Engineer: The target is a DUF1854 domain-containing protein from Thermoprotei.

Target sequence: MRGMHADNILRELKMLDPRHVRVLEARLDEVDVEIEGRVYCGVRPRRPFPYSYPEIVIFYRDEEELGMLRDYRKLDPRSRELLERVLRIIYFMPRVKKILGVRSAKGKYEWRVVTDKGPVTFYTWSRCIRLLRDGRLLIRDADGRVYMVEDPEKLDSKSRLYLSMMM

Starting minibinder: DRRRRYDRISLATLAFYAKLRSEARDPQQRRNFDRDLDFLEEYRDSGDSDDGISPKELLEILFGDED

Predicted structure:
Amino acid sequence: MRGMHADNILRELKMLDPRHVRVLEARLDEVDVEIEGRVYCGVRPRRPFPYSYPEIVIFYRDEEELGMLRDYRKLDPRSRELLERVLRIIYFMPRVKKILGVRSAKGKYEWRVVTDKGPVTFYTWSRCIRLLRDGRLLIRDADGRVYMVEDPEKLDSKSRLYLSMMM
Amino acid sequence: DRRRRYDRISLATLAFYAKLRSEARDPQQRRNFDRDLDFLEEYRDSGDSDDGISPKELLEILFGDED
Repeated sequence: MRGMHADNILRELKMLDPRHVRVLEARLDEVDVEIEGRVYCGVRPRRPFPYSYPEIVIFYRDEEELGMLRDYRKLDPRSRELLERVLRIIYFMPRVKKILGVRSAKGKYEWRVVTDKGPVTFYTWSRCIRLLRDGRLLIRDADGRVYMVEDPEKLDSKSRLYLSMMM
Repeated sequence: DRRRRYDRISLATLAFYAKLRSEARDPQQRRNFDRDLDFLEEYRDSGDSDDGISPKELLEILFGDED
């Protein structure tokens, strides 16, 4: 009986043929993708099972699940390259959760920050923050590493103060 | 206005997780699935509880606790 429920639900799964998927553009954490001849813009790729099946990718647009690639590595080389670029931003770019301190030191600023990848200390020059149109912030350190603030308004007040000081 | 709700995992995708997990025989592979479940629960929290089926609830419906 329980197996029959899973089978019925699984019929709704949109498994994509990688030969009919082309990644056309990569922009930060989104792609434009062609799926079976139709172009979708502003698509968010996601790894639903990053530990067990990192090669599985689902494409999302708004609240719509467009489909799943069983193994994205079977895409044509250009599409794979673009998709991997975006996946690196999504899964490896640290997200700022709290700013513990920012202090100046001889032409640089030392940041002590808690991220989703753990605590980190990094150094920036002035004018190190880029405001994105959707309200997210990117912080670039002196070594060229980038950190994302996904929701500045949800940070604690001390963190928001440090951000405003560096804007 | 934030994009968190667009990261919600569909019921079909959770069913696929359950299918793949049921096929896992290796203890390390099972641990990887357990880590994936914890990860999925983090996304579910952003979609907020009220009306959705949590990954743990879905696993109960699809697999039961026969183990």

Analyst: Every structure and outcome here is computed, and none has experimental support.

Engineer: The binder's Gln29 grazes target Tyr53, and its Phe33 rests against Ser52 and Tyr53. After Q29L+F33L, is it predicted to attach better?

Analyst: Yes, it attaches better in the model, and this variant becomes the reference. Both leucines lie against Ser52 and Tyr53, and binder Asn32 gains a hydrogen bond to the backbone of target Tyr51. The second helix probably fits this loop more closely, though neither mutation can be credited alone.

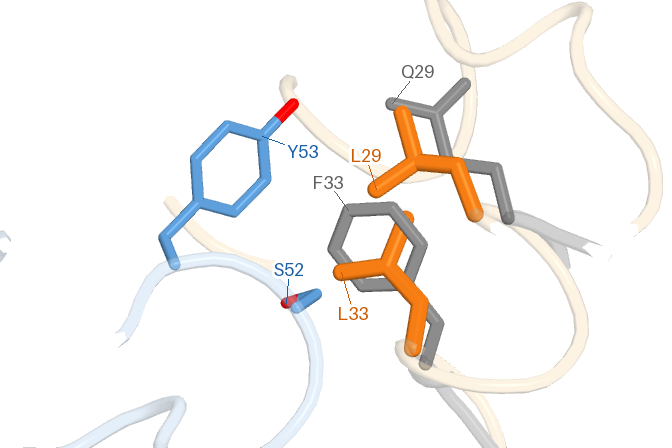
Q29L+F33L beside target Ser52 and Tyr53, with old side chains gray, new ones orange and target residues blue. Here and below, any dashes link polar atoms that lie close in one sampled model; only those that persist from model to model count as bonds in the text.

Engineer: Binder Asp7 forms salt bridges with target Arg44 and Arg46, while binder Phe63 touches target Ala6 and Ile9. Does D7E+F63Y make a better or worse predicted binder?

Analyst: Neither; it stays comparable, so the reference stands. Glu7 keeps the salt bridges, suggesting that either acid suits these arginines. Tyr63 retains Ala6 but loses Ile9.

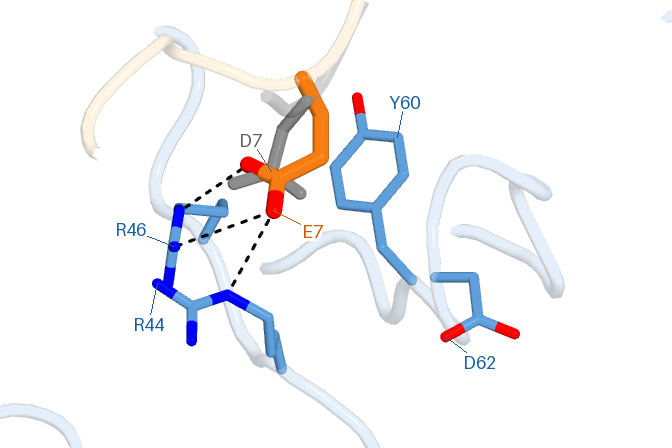
D7E with target Arg44, Arg46 and Tyr60.

Engineer: Binder Arg3 sits near the like-charged target Arg136, and binder Asp65 pairs with target Arg2. In the model, does R3G+D65A tighten or loosen the complex?

Analyst: Neither, and the reference stays. Gly3 hydrogen-bonds through its backbone to target Arg46 and Glu150, while Ala65 has no lasting contact. Relieving a repulsion may offset losing a salt bridge.

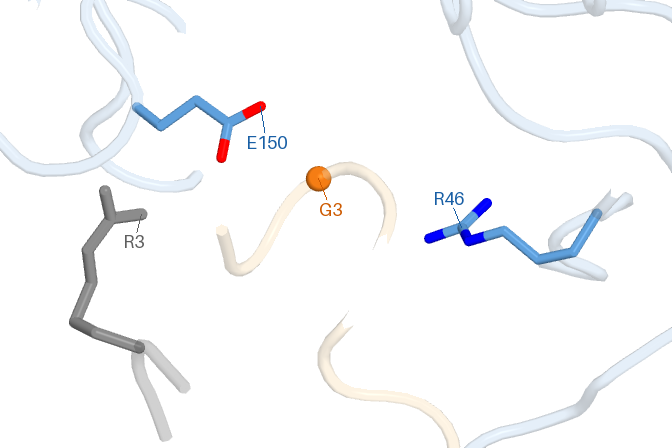
R3G near target Arg46 and Glu150, with the old binder laid onto the new pose.

Engineer: The binder's Ile9 brushes target Tyr60, and its Leu11 brushes the target's own Ile9. Is I9N+L11I expected to bind more tightly than the reference?

Analyst: No; predicted binding is weaker, so it is dropped. Ile11 settles against target Ile9, but Asn9 finds no partner. Binder Asp7 loses its salt bridge to target Arg44, and binder Ser10 its hydrogen bond to target Glu65. The loop entering the first helix may have shifted.

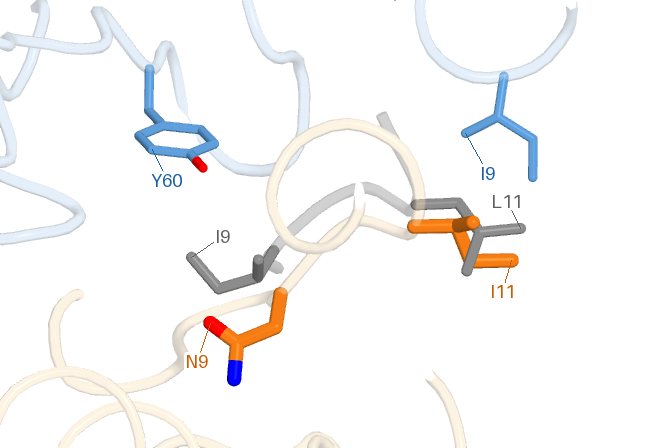
I9N+L11I with target Ile9 and Tyr60.

Engineer: Binder Phe39 lies against target Pro50, and binder Arg44 has no persistent contact. With F39Y+R44F, would predicted binding suffer?

Analyst: No, it would improve, making this the new reference. Tyr39 touches target Pro48, Pro50 and Tyr91, and hydrogen-bonds to Tyr91. Phe44 lies against target Arg46 and Tyr60, and binder Leu40 now reaches Pro48 and Phe49. The added hydroxyl and the ring replacing a positive charge near an arginine could both help.

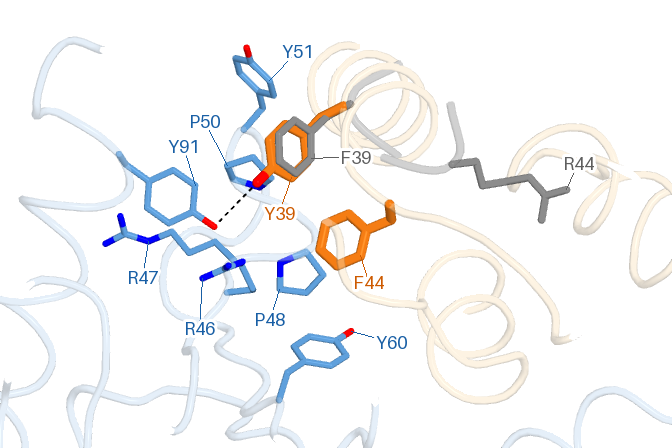
F39Y+R44F among target Arg46, Pro48, Pro50, Tyr60 and Tyr91.

Engineer: Binder Phe16 nestles among target Leu10, Leu13, Met15, Phe49 and Met68, and binder Leu29 meets Ser52 and Tyr53. Is F16H+L29F a predicted upgrade?

Analyst: No, a large downgrade, and it is discarded. Phe29 keeps the same partners, but His16 loses Leu10 and Met15. A smaller, polar ring probably suits this hydrophobic pocket poorly, although Phe29 may share the blame.

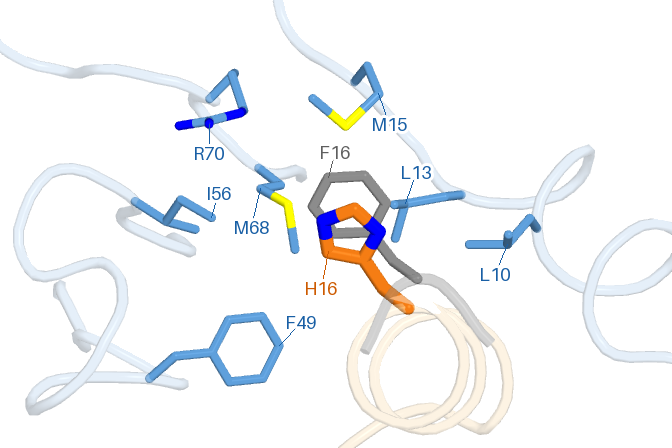
F16H amid target Leu10, Leu13, Met15, Phe49 and Met68.

Engineer: Binder Leu20 touches target Phe49 and Tyr53. Binder Asp36 hydrogen-bonds to the backbone of target Tyr51 and Ser52, and to the Ser52 side chain. After L20H+D36K, does the modelled binder attach better?

Analyst: No, far less well, so the reference holds. The variant cannot be placed reliably, leaving no contacts to read. Lysine cannot accept hydrogen bonds as aspartate does, and histidine brings polarity to an aromatic patch; either could be responsible.

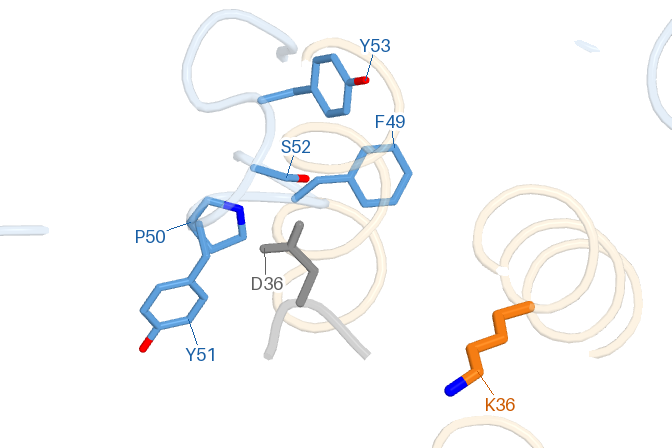
D36K by target Phe49, Tyr51 and Ser52, with the variant laid onto the earlier design's pose.

Engineer: Binder Tyr17 leans on target Phe49. Does Y17L give a better or worse binder in the predictions?

Analyst: A worse binder, and we keep tyrosine. Leu17 touches target Pro48 and Phe49, but the binder's Asn32, Tyr39 and Leu40 each lose contact with part of that target loop. The larger ring may help position the second helix.

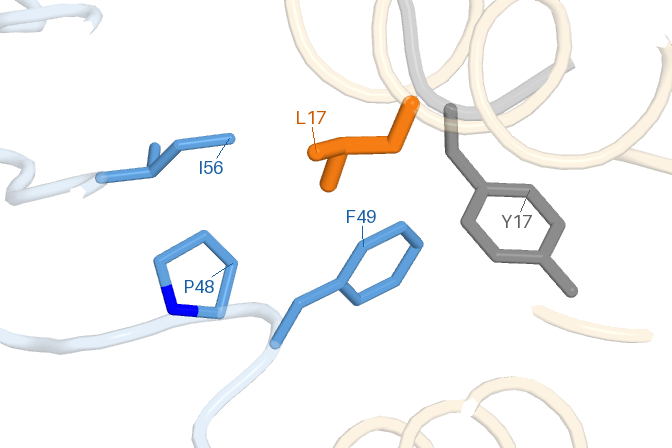
Y17L next to target Pro48 and Phe49.

Engineer: Binder Lys19 rests on target Leu10. Does K19R tighten or loosen the computed complex?

Analyst: Neither; it is about the same, and lysine stays. Arg19 only skims Leu10, so the exact fit at this edge seems to matter little.

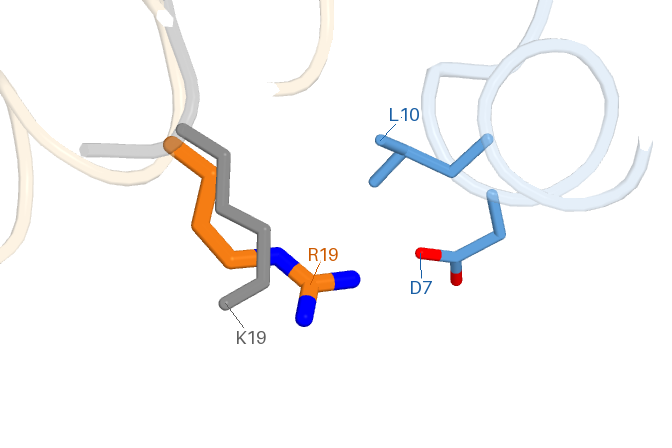
K19R near target Asp7 and Leu10.

Engineer: Binder Arg5 lightly touches target Glu150, as binder Arg8 does Tyr60, Glu63 and Glu65. Is R5L+R8M predicted to bind more tightly than the reference?

Analyst: No; it binds more weakly in the model and is set aside. Met8 makes a backbone hydrogen bond to Tyr60, and Leu5 grazes target Arg44 and Arg46, but binder Asp7 loses its salt bridges to both. The binder's arginines may steer this loop through their attraction to the target's glutamates.

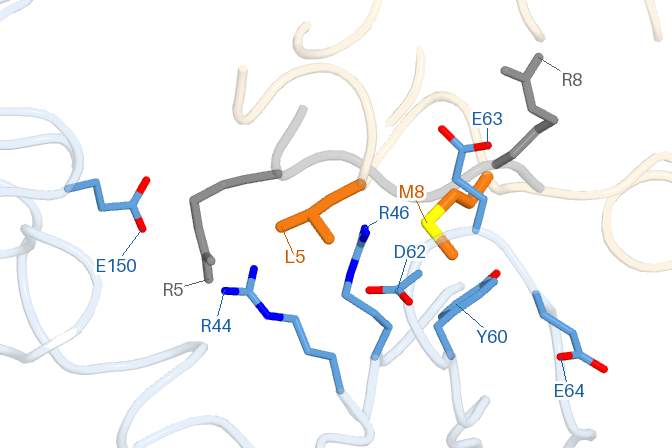
R5L+R8M with target Arg44, Arg46, Tyr60, Glu63 and Glu150.

Engineer: Binder Arg2 has no regular partner, and binder Leu29 sits against target Ser52 and Tyr53. Would R2D+L29N hurt predicted binding?

Analyst: No, it would hold steady, and the reference is unchanged. Asp2 stays free, and Asn29 makes only glancing contact. Close hydrophobic packing at position 29 therefore looks dispensable.

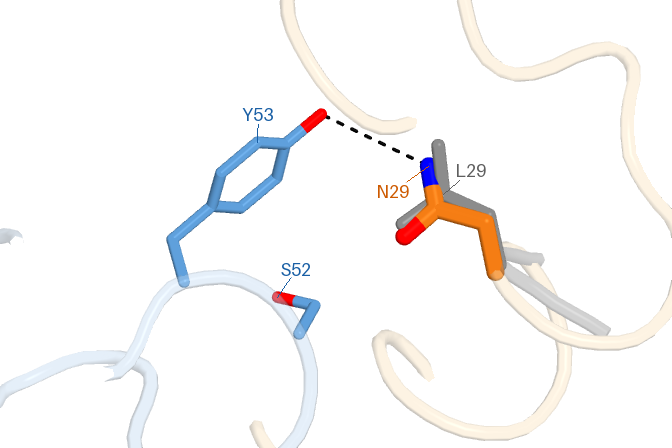
L29N beside target Ser52 and Tyr53.

Engineer: Binder Phe16 fills the pocket around target Leu13 and Met68, and binder Asp36 hydrogen-bonds to target Tyr51 and Ser52. Is F16W+D36M an upgrade in the model?

Analyst: No, a severe downgrade, which we leave behind. No trustworthy binding arrangement emerges. Tryptophan may be too bulky for the pocket, and methionine lacks the carboxylate for those hydrogen bonds, but the two effects cannot be separated.

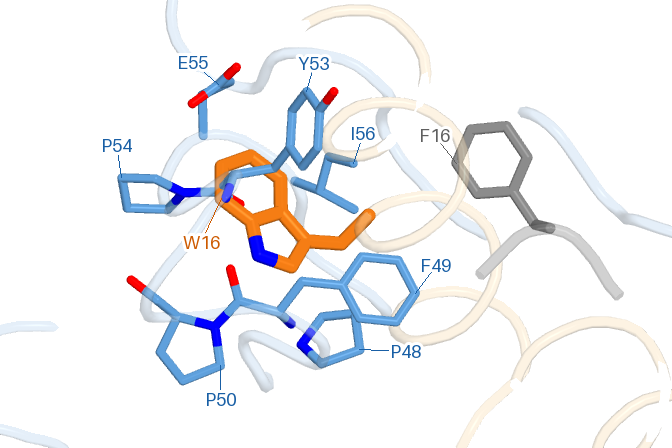
F16W near target Phe49, Tyr53 and Ile56, with the variant laid onto the earlier design's pose.

Engineer: In the current reference, binder Asp65 has no stable target contact. After D65H, is attachment predicted to be better?

Analyst: No, about as before, so aspartate remains. His65 is equally unengaged, suggesting that this part of the tail contributes little.

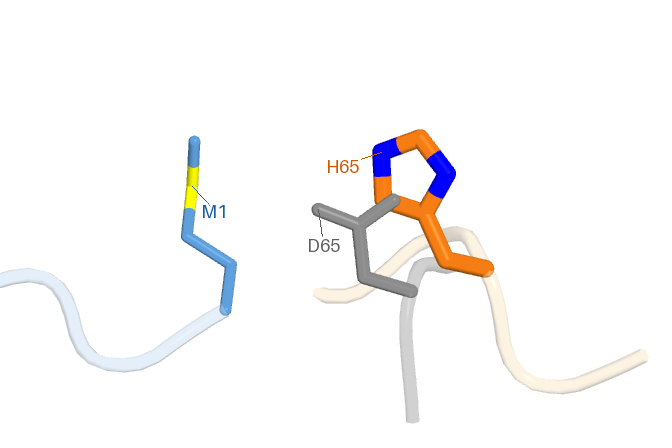
D65H near target Met1.

Engineer: Binder Asp45 also lacks a stable target contact. Does D45R make the predicted binder better or worse?

Analyst: Better, and it becomes the reference. Arg45 has no lasting contact either. Elsewhere, binder Arg8 gains a backbone hydrogen bond to target Tyr60 and contact with Glu63, while binder Asp7 trades Tyr60 for closer packing with Arg46. The effect appears indirect, and the contacts do not explain how it arises.

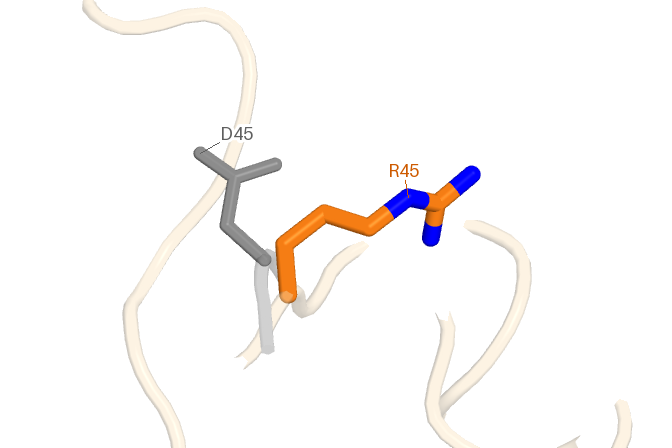
D45R, with no target residue close enough to be drawn.

Engineer: Neither Asp1 nor Arg2 of the binder holds on to the target. Does D1N+R2A tighten or loosen the modelled complex?

Analyst: Neither, so the reference carries on. Asn1 stays free and Ala2 just brushes target Lys154, as might be expected of a loose chain end.

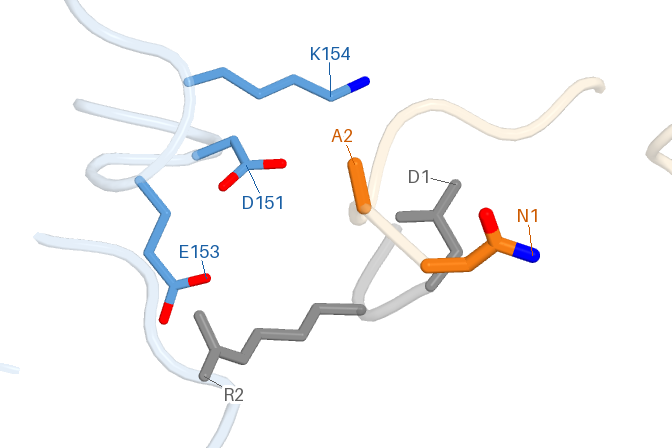
D1N+R2A near target Asp151, Glu153 and Lys154.

Engineer: Binder Leu40 contacts target Pro48 and Phe49, and binder Phe63 contacts target Ala6. Is L40F+F63Y computed to bind more tightly than the reference?

Analyst: No; predicted binding is much weaker, and it is not kept. Both new residues retain those partners, but binder Tyr39 loses Pro48. F63Y was tolerated alongside D7E, so crowding by Phe40 is the likelier cause, though it is not isolated.

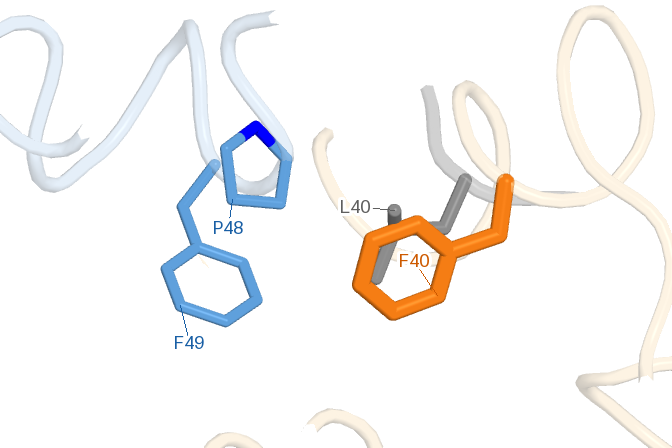
L40F against target Pro48 and Phe49.

Engineer: Which design comes out best overall?

Analyst: The one carrying Q29L+F33L+F39Y+R44F+D45R. It is predicted to bind far better than the start, with a confidently modelled interface.

Final sequence: DRRRRYDRISLATLAFYAKLRSEARDPQLRRNLDRDLDYLEEYFRSGDSDDGISPKELLEILFGDED

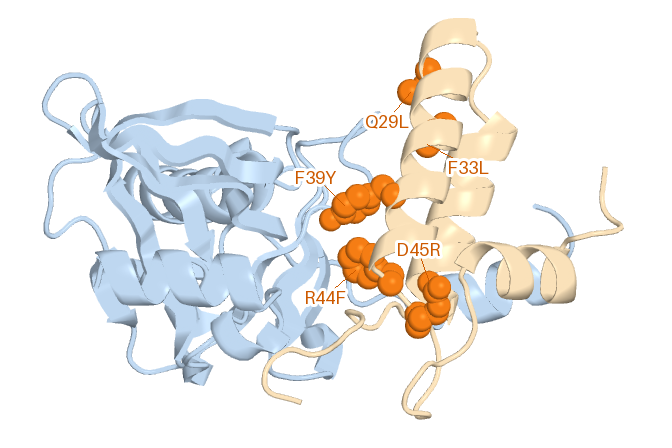
The final complex, with the target pale blue, the binder pale orange and side chains that differ from the start as orange spheres.

Engineer: What does this target want from a binder?

Analyst: The predictions favor a hydrophobic center with well-placed polar anchors. On the binder, that means Phe16 in the pocket formed by target Leu10, Leu13, Met15, Phe49 and Met68, with Tyr17 and Leu20 against Phe49. Along the target loop from Pro48 to Tyr53, they favor the binder's hydrogen-bonding Asp36 and Asn32, flanked by Leu33 and Leu40. Binder Tyr39 reaches target Tyr91, and binder Phe44 covers target Arg46 and Tyr60.

They also favor an acid at binder position 7 facing target Arg44 and Arg46, and arginine over aspartate at 45. Binder positions 1, 2, 19, 29 and 65 look tolerant.

Avoid shrinking Tyr17 to leucine, making both Arg5 and Arg8 hydrophobic, or disturbing Ile9 and Leu11 together. The largest predicted losses accompany replacing Phe16, Asp36 or Leu20, or enlarging Leu40, though each of those mutations came paired with another.